Student: The target is Methylated-DNA-(Protein)-cysteine S-methyltransferase DNA binding protein, from Hyphomicrobium.
Target sequence: MVLPVKAELLKLLRKIPLGRVASSDRLASELGVPAPLVVMLMGQLSEDERDLVPWHRVVAKGGAIGRGPHRDQQFARLVREGVMVSPAGIVQDLERHMISGFDDKSLLAKAPEEPSKMGGRSRGMKDRP
Starting nanobody: QVQLVESGGGLVQAGGSLRLSCAASGRTSSIEFIGWFRQAPGKEREIVGAIDLKYGSTYYADSVRGRVTISRDYAQNTVYLQMNSLKPEDTAVYYCAARLKSSTGNMLYAGSYDYWGQGTQVTVSS

Predicted structure:
Amino acid sequence: MVLPVKAELLKLLRKIPLGRVASSDRLASELGVPAPLVVMLMGQLSEDERDLVPWHRVVAKGGAIGRGPHRDQQFARLVREGVMVSPAGIVQDLERHMISGFDDKSLLAKAPEEPSKMGGRSRGMKDRP
Amino acid sequence: QVQLVESGGGLVQAGGSLRLSCAASGRTSSIEFIGWFRQAPGKEREIVGAIDLKYGSTYYADSVRGRVTISRDYAQNTVYLQMNSLKPEDTAVYYCAARLKSSTGNMLYAGSYDYWGQGTQVTVSS
Repeated sequence: MVLPVKAELLKLLRKIPLGRVASSDRLASELGVPAPLVVMLMGQLSEDERDLVPWHRVVAKGGAIGRGPHRDQQFARLVREGVMVSPAGIVQDLERHMISGFDDKSLLAKAPEEPSKMGGRSRGMKDRP
Repeated sequence: QVQLVESGGGLVQAGGSLRLSCAASGRTSSIEFIGWFRQAPGKEREIVGAIDLKYGSTYYADSVRGRVTISRDYAQNTVYLQMNSLKPEDTAVYYCAARLKSSTGNMLYAGSYDYWGQGTQVTVSS
């Protein structure tokens, strides 16, 4: 059976803006389903599905990235998009990156700071990920 | 190799609108992000926004949020910057830049972009 929830999940994932993240809890709330179902569906994405949606922008409510075989790829993709992640796998400055909802206003909220602002007046070399 | 050509710049009254185009050619499948940057006289080049060519998702700098939209025409390998409610402060040379999938660094940082257009002048008068 093709699950309508999975199709709607894929649509929601495409709405997560560049440089932002969404929690699995927020996705579950938006879909009207239990959070464990979203976690399961995310873990079962096929290679083709992972190629079509920004799955790497989904984190736990506290900003932790996934722990499965795709963790290193998720880490690298987030950093490339201006979302800094600690070595322990926690999104830094989470309030700036986490979307608060999928309505237009929540999706247009603050962008992440440019990575070089604190120390980048002189060079961008010091903050390499 | 990738080549980028901006167009659509010009003179516009405050409150007006312009649409800039960035036509990409060459090995465009190697591009991950197209970024729009601007440089006003005496100021550093700053990001305006970016688009992820794989998913179509966009980023906008705070200074332009709510006033600009980045979109893509897949058939023509062209990215657009629609700018509305223009202010004199928006006067600058606007550049599009391409960030390759193979490049490193943060996409918000101009130095991480591999190819640049020549720029197009936007002048907003009162």
Structures and binding effects here are all computed, not measured: each verdict rests on how a structure prediction model scores the interface.

Student: The first round makes three changes to the nanobody together: A50P and Y59R in CDR2, and L108S in CDR3. Residues are counted straight along each chain. What do the old residues touch, and how does the trio fare?

Tutor: The binder's Tyr59 lies against the target's Leu18, Ala111 and Pro112. Its Ala50 only grazes Leu18, and its Leu108 makes slight contact with Gly82, Glu113 and Pro115. The trio comes out far behind in the prediction, so the starting nanobody remains the parent sequence. The model no longer settles on a trustworthy placement, so there are no new contacts to read. Swapping an aromatic ring for a charged arginine beside apolar residues may hurt, but the three changes can't be separated.

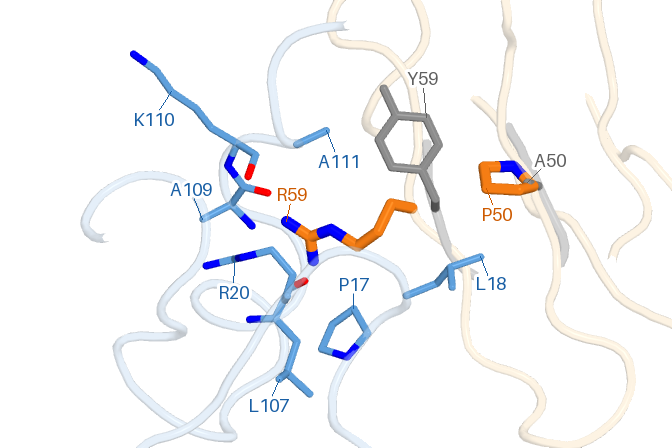
Close-up of Y59R and A50P laid onto the earlier design's pose, with the old side chains gray, the new ones orange and target residues including Leu18, Lys110 and Ala111 blue. Each close-up shows one of several predicted models, with close polar atoms joined by dashes; the discussion ignores those that don't recur across predictions.

Student: Next comes a single change in CDR3, L100M. Both side chains are apolar and similar in size. Does it matter?

Tutor: Leu100 meets the target through its backbone, which hydrogen-bonds to Arg80; its side chain has no listed contact. Even so, L100M is predicted to be strongly deleterious, and the parent sequence stands. Confidence in the docked arrangement disappears. The contacts don't explain why so mild a swap costs so much.

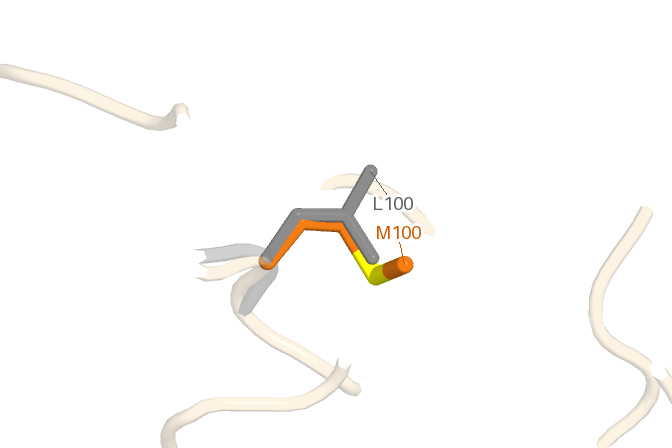
Close-up of L100M laid onto the earlier design's pose, where no target residue is near enough to be drawn.

Student: This round has K54G in CDR2. What would be given up?

Tutor: Lys54 packs against the target's Asp51 and forms a salt bridge with it, but it also sits close to Arg77, which carries the same charge. Computed binding goes up, and K54G enters the parent sequence. Gly54 has no lasting contact with the target. One possible reason is that losing the repulsion from Arg77 outweighs losing the salt bridge.

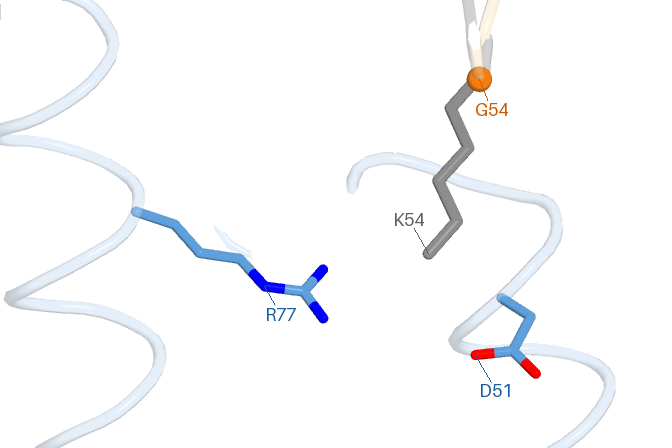
Close-up of K54G, with the target's Asp51 and Arg77.

Student: On that new parent sequence, the change is T58W, also in CDR2. What does Thr58 do?

Tutor: It pairs backbone to backbone with the target's Leu18 through a hydrogen bond. T58W comes out behind in the prediction, so Thr58 stays. The tryptophan keeps that backbone bond and adds packing on the target's Pro17, Leu107 and Leu108, yet the neighbouring Ser57 loses its packing on Leu18. The likely reason is bulk: the large ring finds apolar partners but seems to disturb a contact next door.

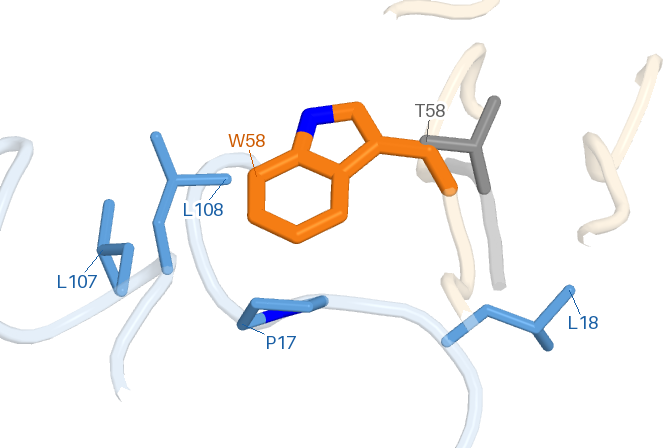
Close-up of T58W, with the target's Pro17, Leu18, Leu107 and Leu108.

Student: Three changes arrive together here: A50L and Y59S in CDR2, plus K101E in CDR3. What are the old contacts?

Tutor: Ala50 just reaches the target's Leu18, Tyr59 packs on that same leucine, and Lys101 offers a backbone hydrogen bond to Arg80. The combination is predicted to be highly deleterious, and the parent sequence is unchanged. No reliable complex comes out of the model. Serine is too small to replace the packing of a tyrosine, which may contribute, but nothing here isolates one change from the others.

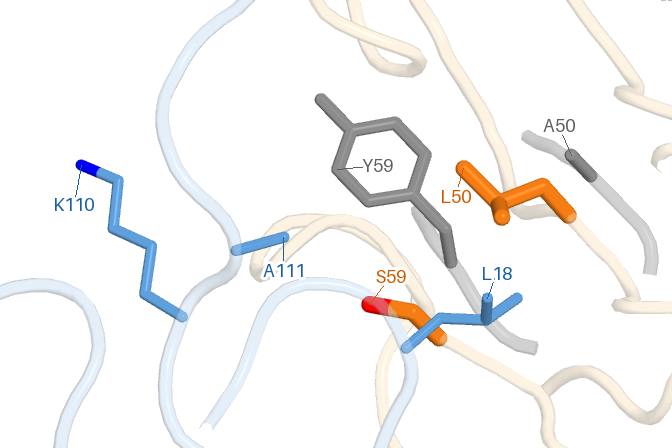
Close-up of Y59S and A50L, with the target's Leu18, Lys110 and Ala111.

Student: Now CDR3 takes three neighbouring changes: G105E, N106Q and M107Y. How involved is that stretch?

Tutor: Met107 is well engaged: it packs on the target's Leu18, Arg80 and Glu81, and its backbone hydrogen-bonds with the backbone of Arg80. Gly105 and Asn106 make only light contacts, Gly105 with Val79 and Arg80, Asn106 with those two plus Glu81 and Gly82. The trio brings a large predicted loss, and the parent sequence holds. The interface can no longer be placed with confidence. All three new side chains are larger than the old ones, so crowding is a fair guess, though the blame can't be assigned.

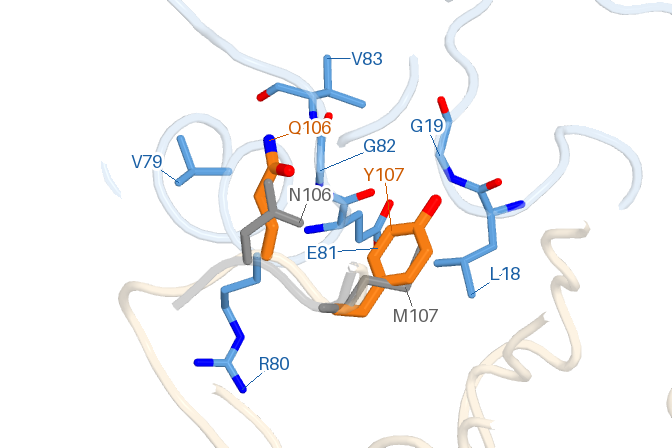
Close-up of M107Y and N106Q laid onto the earlier design's pose, with target residues including Leu18, Arg80, Glu81 and Gly82.

Student: L108N is next, on its own this time. What does Leu108 contribute?

Tutor: In the current parent sequence, the binder's Leu108 packs on the target's Gly82. With asparagine there, computed binding goes down sharply, so the leucine is kept. The model offers no dependable pose for the variant. A polar side chain probably suits this packing spot less well than an apolar one, although a single modest contact hardly accounts for so large a drop.

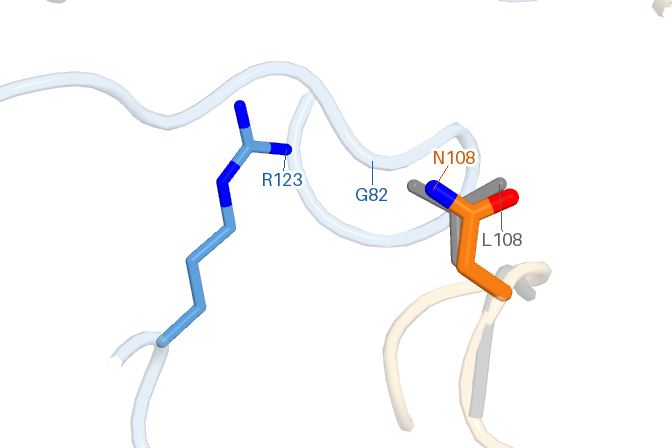
Close-up of L108N laid onto the earlier design's pose, with the target's Gly82 and Arg123.

Student: Another set of three: D52E and S57K in CDR2, and K101R in CDR3. Two of them keep their charge. What is at stake?

Tutor: Asp52 packs on the target's Leu18 and forms a salt bridge with Arg57, despite lying near the like-charged Glu81. Ser57 packs on Pro17 and Leu18 and hydrogen-bonds to the target's Arg57. Lys101 contributes its backbone hydrogen bond to Arg80. Together the changes land far behind in the prediction, and none is carried forward. No credible arrangement survives. S57K puts a positive charge near the target's Arg57, a plausible problem, but the round doesn't show which change matters most.

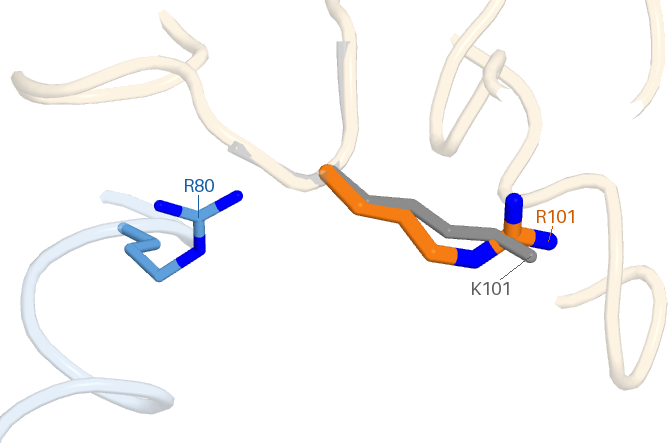
Close-up of K101R laid onto the earlier design's pose, with the target's Arg80.

Student: The following three are A50M in CDR2, with T104F and G111W in CDR3. Do those positions touch much?

Tutor: Hardly. Ala50 skims the target's Leu18, while Thr104 and Gly111 have no steady contact at all. Still, the set is predicted to be severely deleterious, and the parent sequence remains as it is. The model loses its confident view of the complex. Each change adds bulk, which may not be tolerated, but the old contacts don't say where the trouble starts.

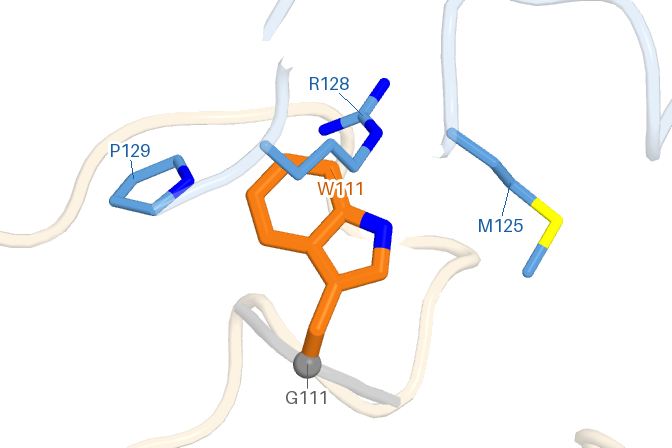
Close-up of G111W laid onto the earlier design's pose, with the target's Met125, Arg128 and Pro129.

Student: One change in CDR3 now: R99L. What is Arg99 near?

Tutor: It sits close to the target's Arg80, positive beside positive. The change brings a predicted gain, and R99L joins the parent sequence. Leu99 packs on Arg80, and the pose shifts. The backbones of Leu100 and Gly105 now hydrogen-bond to Arg80, while Met107 gives up its own packing there. Removing the like charge is the likely benefit.

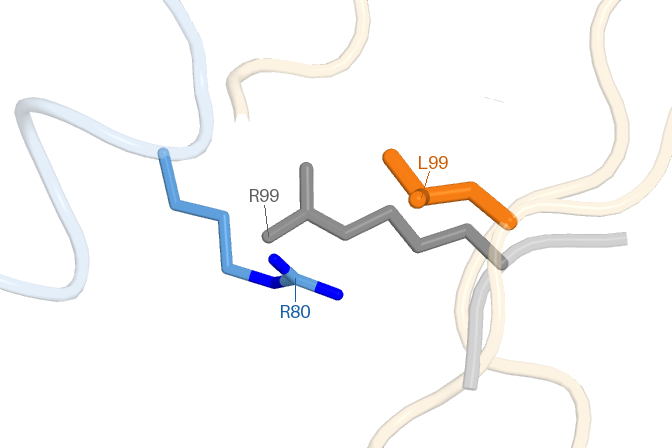
Close-up of R99L, with the target's Arg80.

Student: So position 99 is now leucine, and this round makes it L99V. Is a smaller apolar side chain enough?

Tutor: Leu99 packs on the target's Arg80, as just described. L99V comes out behind, and leucine stays. Val99 scarcely meets Arg80, and the backbone hydrogen bond from Gly105 to that arginine is lost as well. Valine is probably too short to fill the space leucine covers.

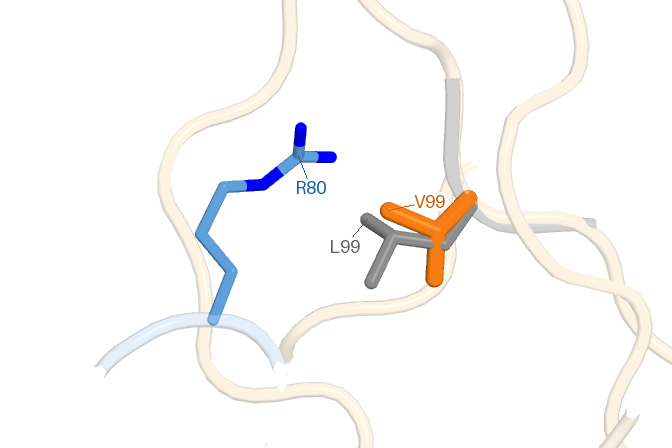
Close-up of L99V, with the old binder laid onto the new pose and the target's Arg80 shown.

Student: Three changes span all three loops: E32L in CDR1, Y55V in CDR2 and L99Q in CDR3. What do they replace?

Tutor: Glu32 packs on the target's Arg80 and forms a salt bridge with it, and Leu99 packs on the same arginine. Tyr55 packs on Leu52, Val53, Pro54 and His56, its side chain hydrogen-bonds to Arg77 and to the backbone of Val53, and its own backbone hydrogen-bonds to Arg14. Computed binding falls steeply, and the parent sequence is retained. No firm pose remains. E32L removes a negative charge that pairs with Arg80, a likely cost, though its share can't be split from the other two.

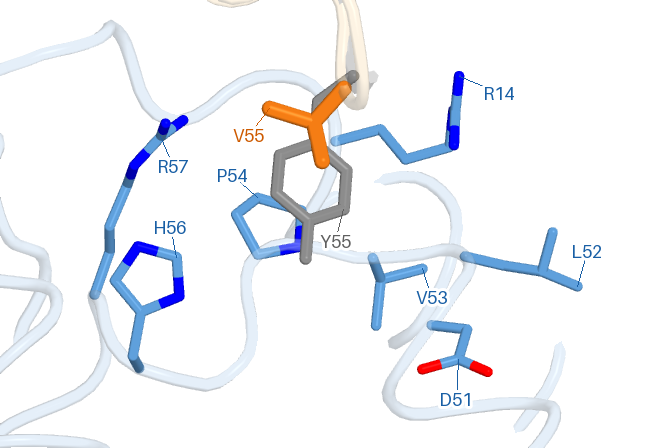
Close-up of Y55V laid onto the earlier design's pose, with target residues including Leu52, Val53, Pro54 and His56.

Student: Position 57 returns, alone, as S57E. Could a negative charge suit the target's Arg57?

Tutor: On charge alone, that sounds reasonable. Ser57 already packs on the target's Pro17 and Leu18 and hydrogen-bonds to Arg57. Yet S57E is predicted to be strongly deleterious, so serine is kept. The model can't place the variant reliably. Size is the likelier obstacle: glutamate is much larger than serine, and whatever its charge offers doesn't make up for that.

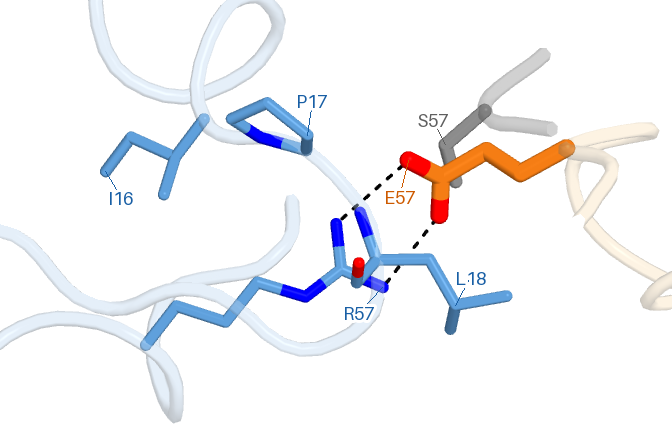
Close-up of S57E, with the target's Ile16, Pro17, Leu18 and Arg57.

Student: This round holds three CDR3 changes, all conservative in size or character: L99I, Y109F and Y113V. What are they replacing?

Tutor: Leu99 packs on the target's Arg80, Tyr109 only brushes Asp127, and Tyr113 has no steady contact. The set ends up far behind in the prediction, and the parent sequence stays put. Once more, confidence in the pose is gone. L99I alters the shape of the one side chain with real packing, but the contacts don't settle which change is responsible.

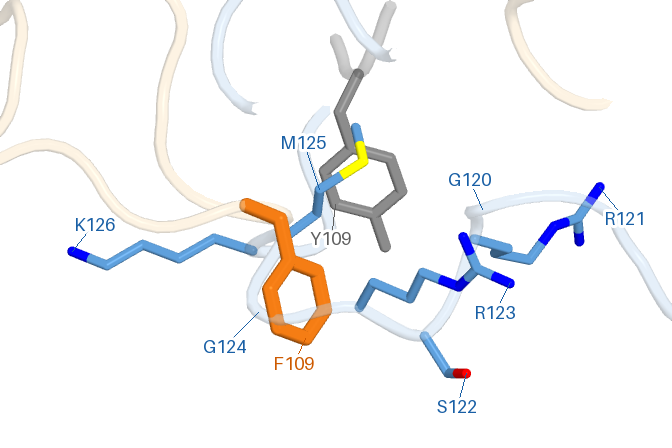
Close-up of Y109F laid onto the earlier design's pose, with target residues including Arg121, Arg123 and Met125.

Student: G54K puts the lysine back in CDR2, alongside Y55F there and Y109Q in CDR3. What is the starting point?

Tutor: Gly54 has no lasting contact, Tyr55 has the packing and hydrogen bonds listed earlier, and Tyr109 just touches the target's Asp127. The trio comes out ahead, and all three changes enter the parent sequence. Lys54 again packs on Asp51 and forms a salt bridge with it. Phe55 keeps its packing on Leu52, Val53 and Pro54 but not the hydrogen bonds, and Gln109 has no steady contact. The pose shifts too. The restored charge pair may help, but the gain belongs to the trio, not to any one member.

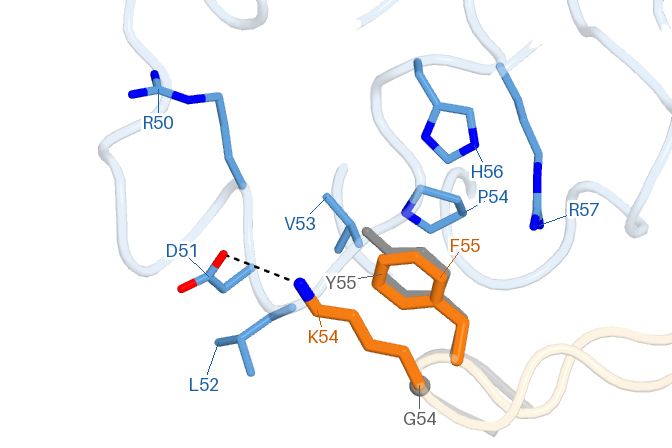
Close-up of Y55F and G54K, with target residues including Asp51, Leu52, Val53 and Pro54.

Student: Then F55L, by itself. Does the ring matter?

Tutor: Phe55 packs on the target's Leu52, Val53 and Pro54. The change is predicted to be about neutral, so it isn't adopted and phenylalanine stays. Leu55 packs on the same three residues, though Ser57 loses its contact with Pro17. Another large apolar side chain seems to serve nearly as well here.

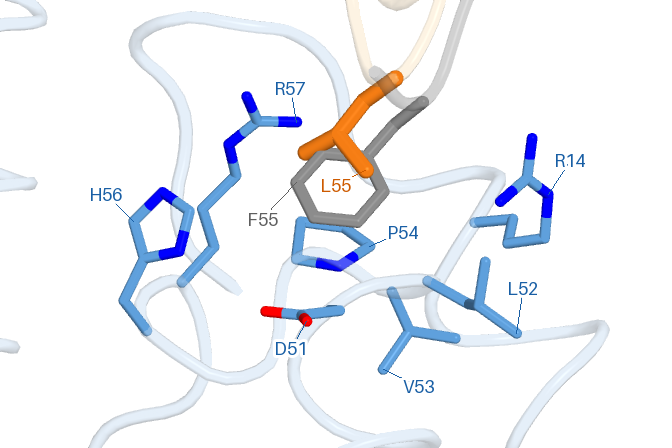
Close-up of F55L, with target residues including Leu52, Val53, Pro54 and His56.

Student: Which sequence is the overall best, and how does it differ from the start?

Tutor: It is the parent sequence with Phe55, which differs from the start by Y55F, R99L and Y109Q; position 54 is lysine again. It is predicted to be far better than the starting nanobody, with a confidently modelled interface.
Final nanobody: QVQLVESGGGLVQAGGSLRLSCAASGRTSSIEFIGWFRQAPGKEREIVGAIDLKFGSTYYADSVRGRVTISRDYAQNTVYLQMNSLKPEDTAVYYCAALLKSSTGNMLQAGSYDYWGQGTQVTVSS

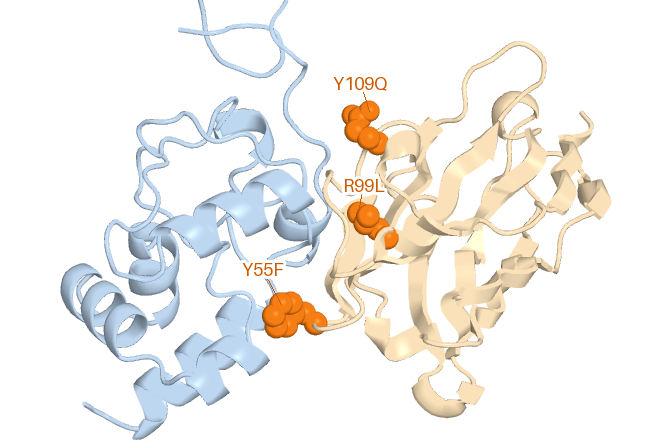
The whole final complex, with the target pale blue, the binder pale orange and the side chains that differ from the start as orange spheres.

Student: What does this target want from a binder?

Tutor: The predictions favor a CDR3 built around the target's Arg80. Position 99 wants leucine: arginine and valine each do worse in direct comparisons, while glutamine and isoleucine fail only in mixed company. Backbone hydrogen bonds from CDR3 also reach Arg80, and Glu32 adds a salt bridge. Position 108 favors an apolar leucine over asparagine, and L100M is best avoided even though its contacts don't say why.

In CDR2, position 55 wants a sizeable apolar side chain against Leu52, Val53 and Pro54; phenylalanine and leucine score about alike. Position 57 favors small serine over glutamate, and position 58 favors threonine over tryptophan. Asp52 pairs with the target's Arg57, and Tyr59 packs on Leu18; both look worth keeping, though they are tested only within groups. Position 54 depends on context: glycine helps early, yet lysine returns as part of a winning trio.

Avoid positive charge near Arg80 at position 99, and be wary of bulk at positions 50, 57 and 105. For position 50 and position 105 that caution is tentative, since their changes never appear alone.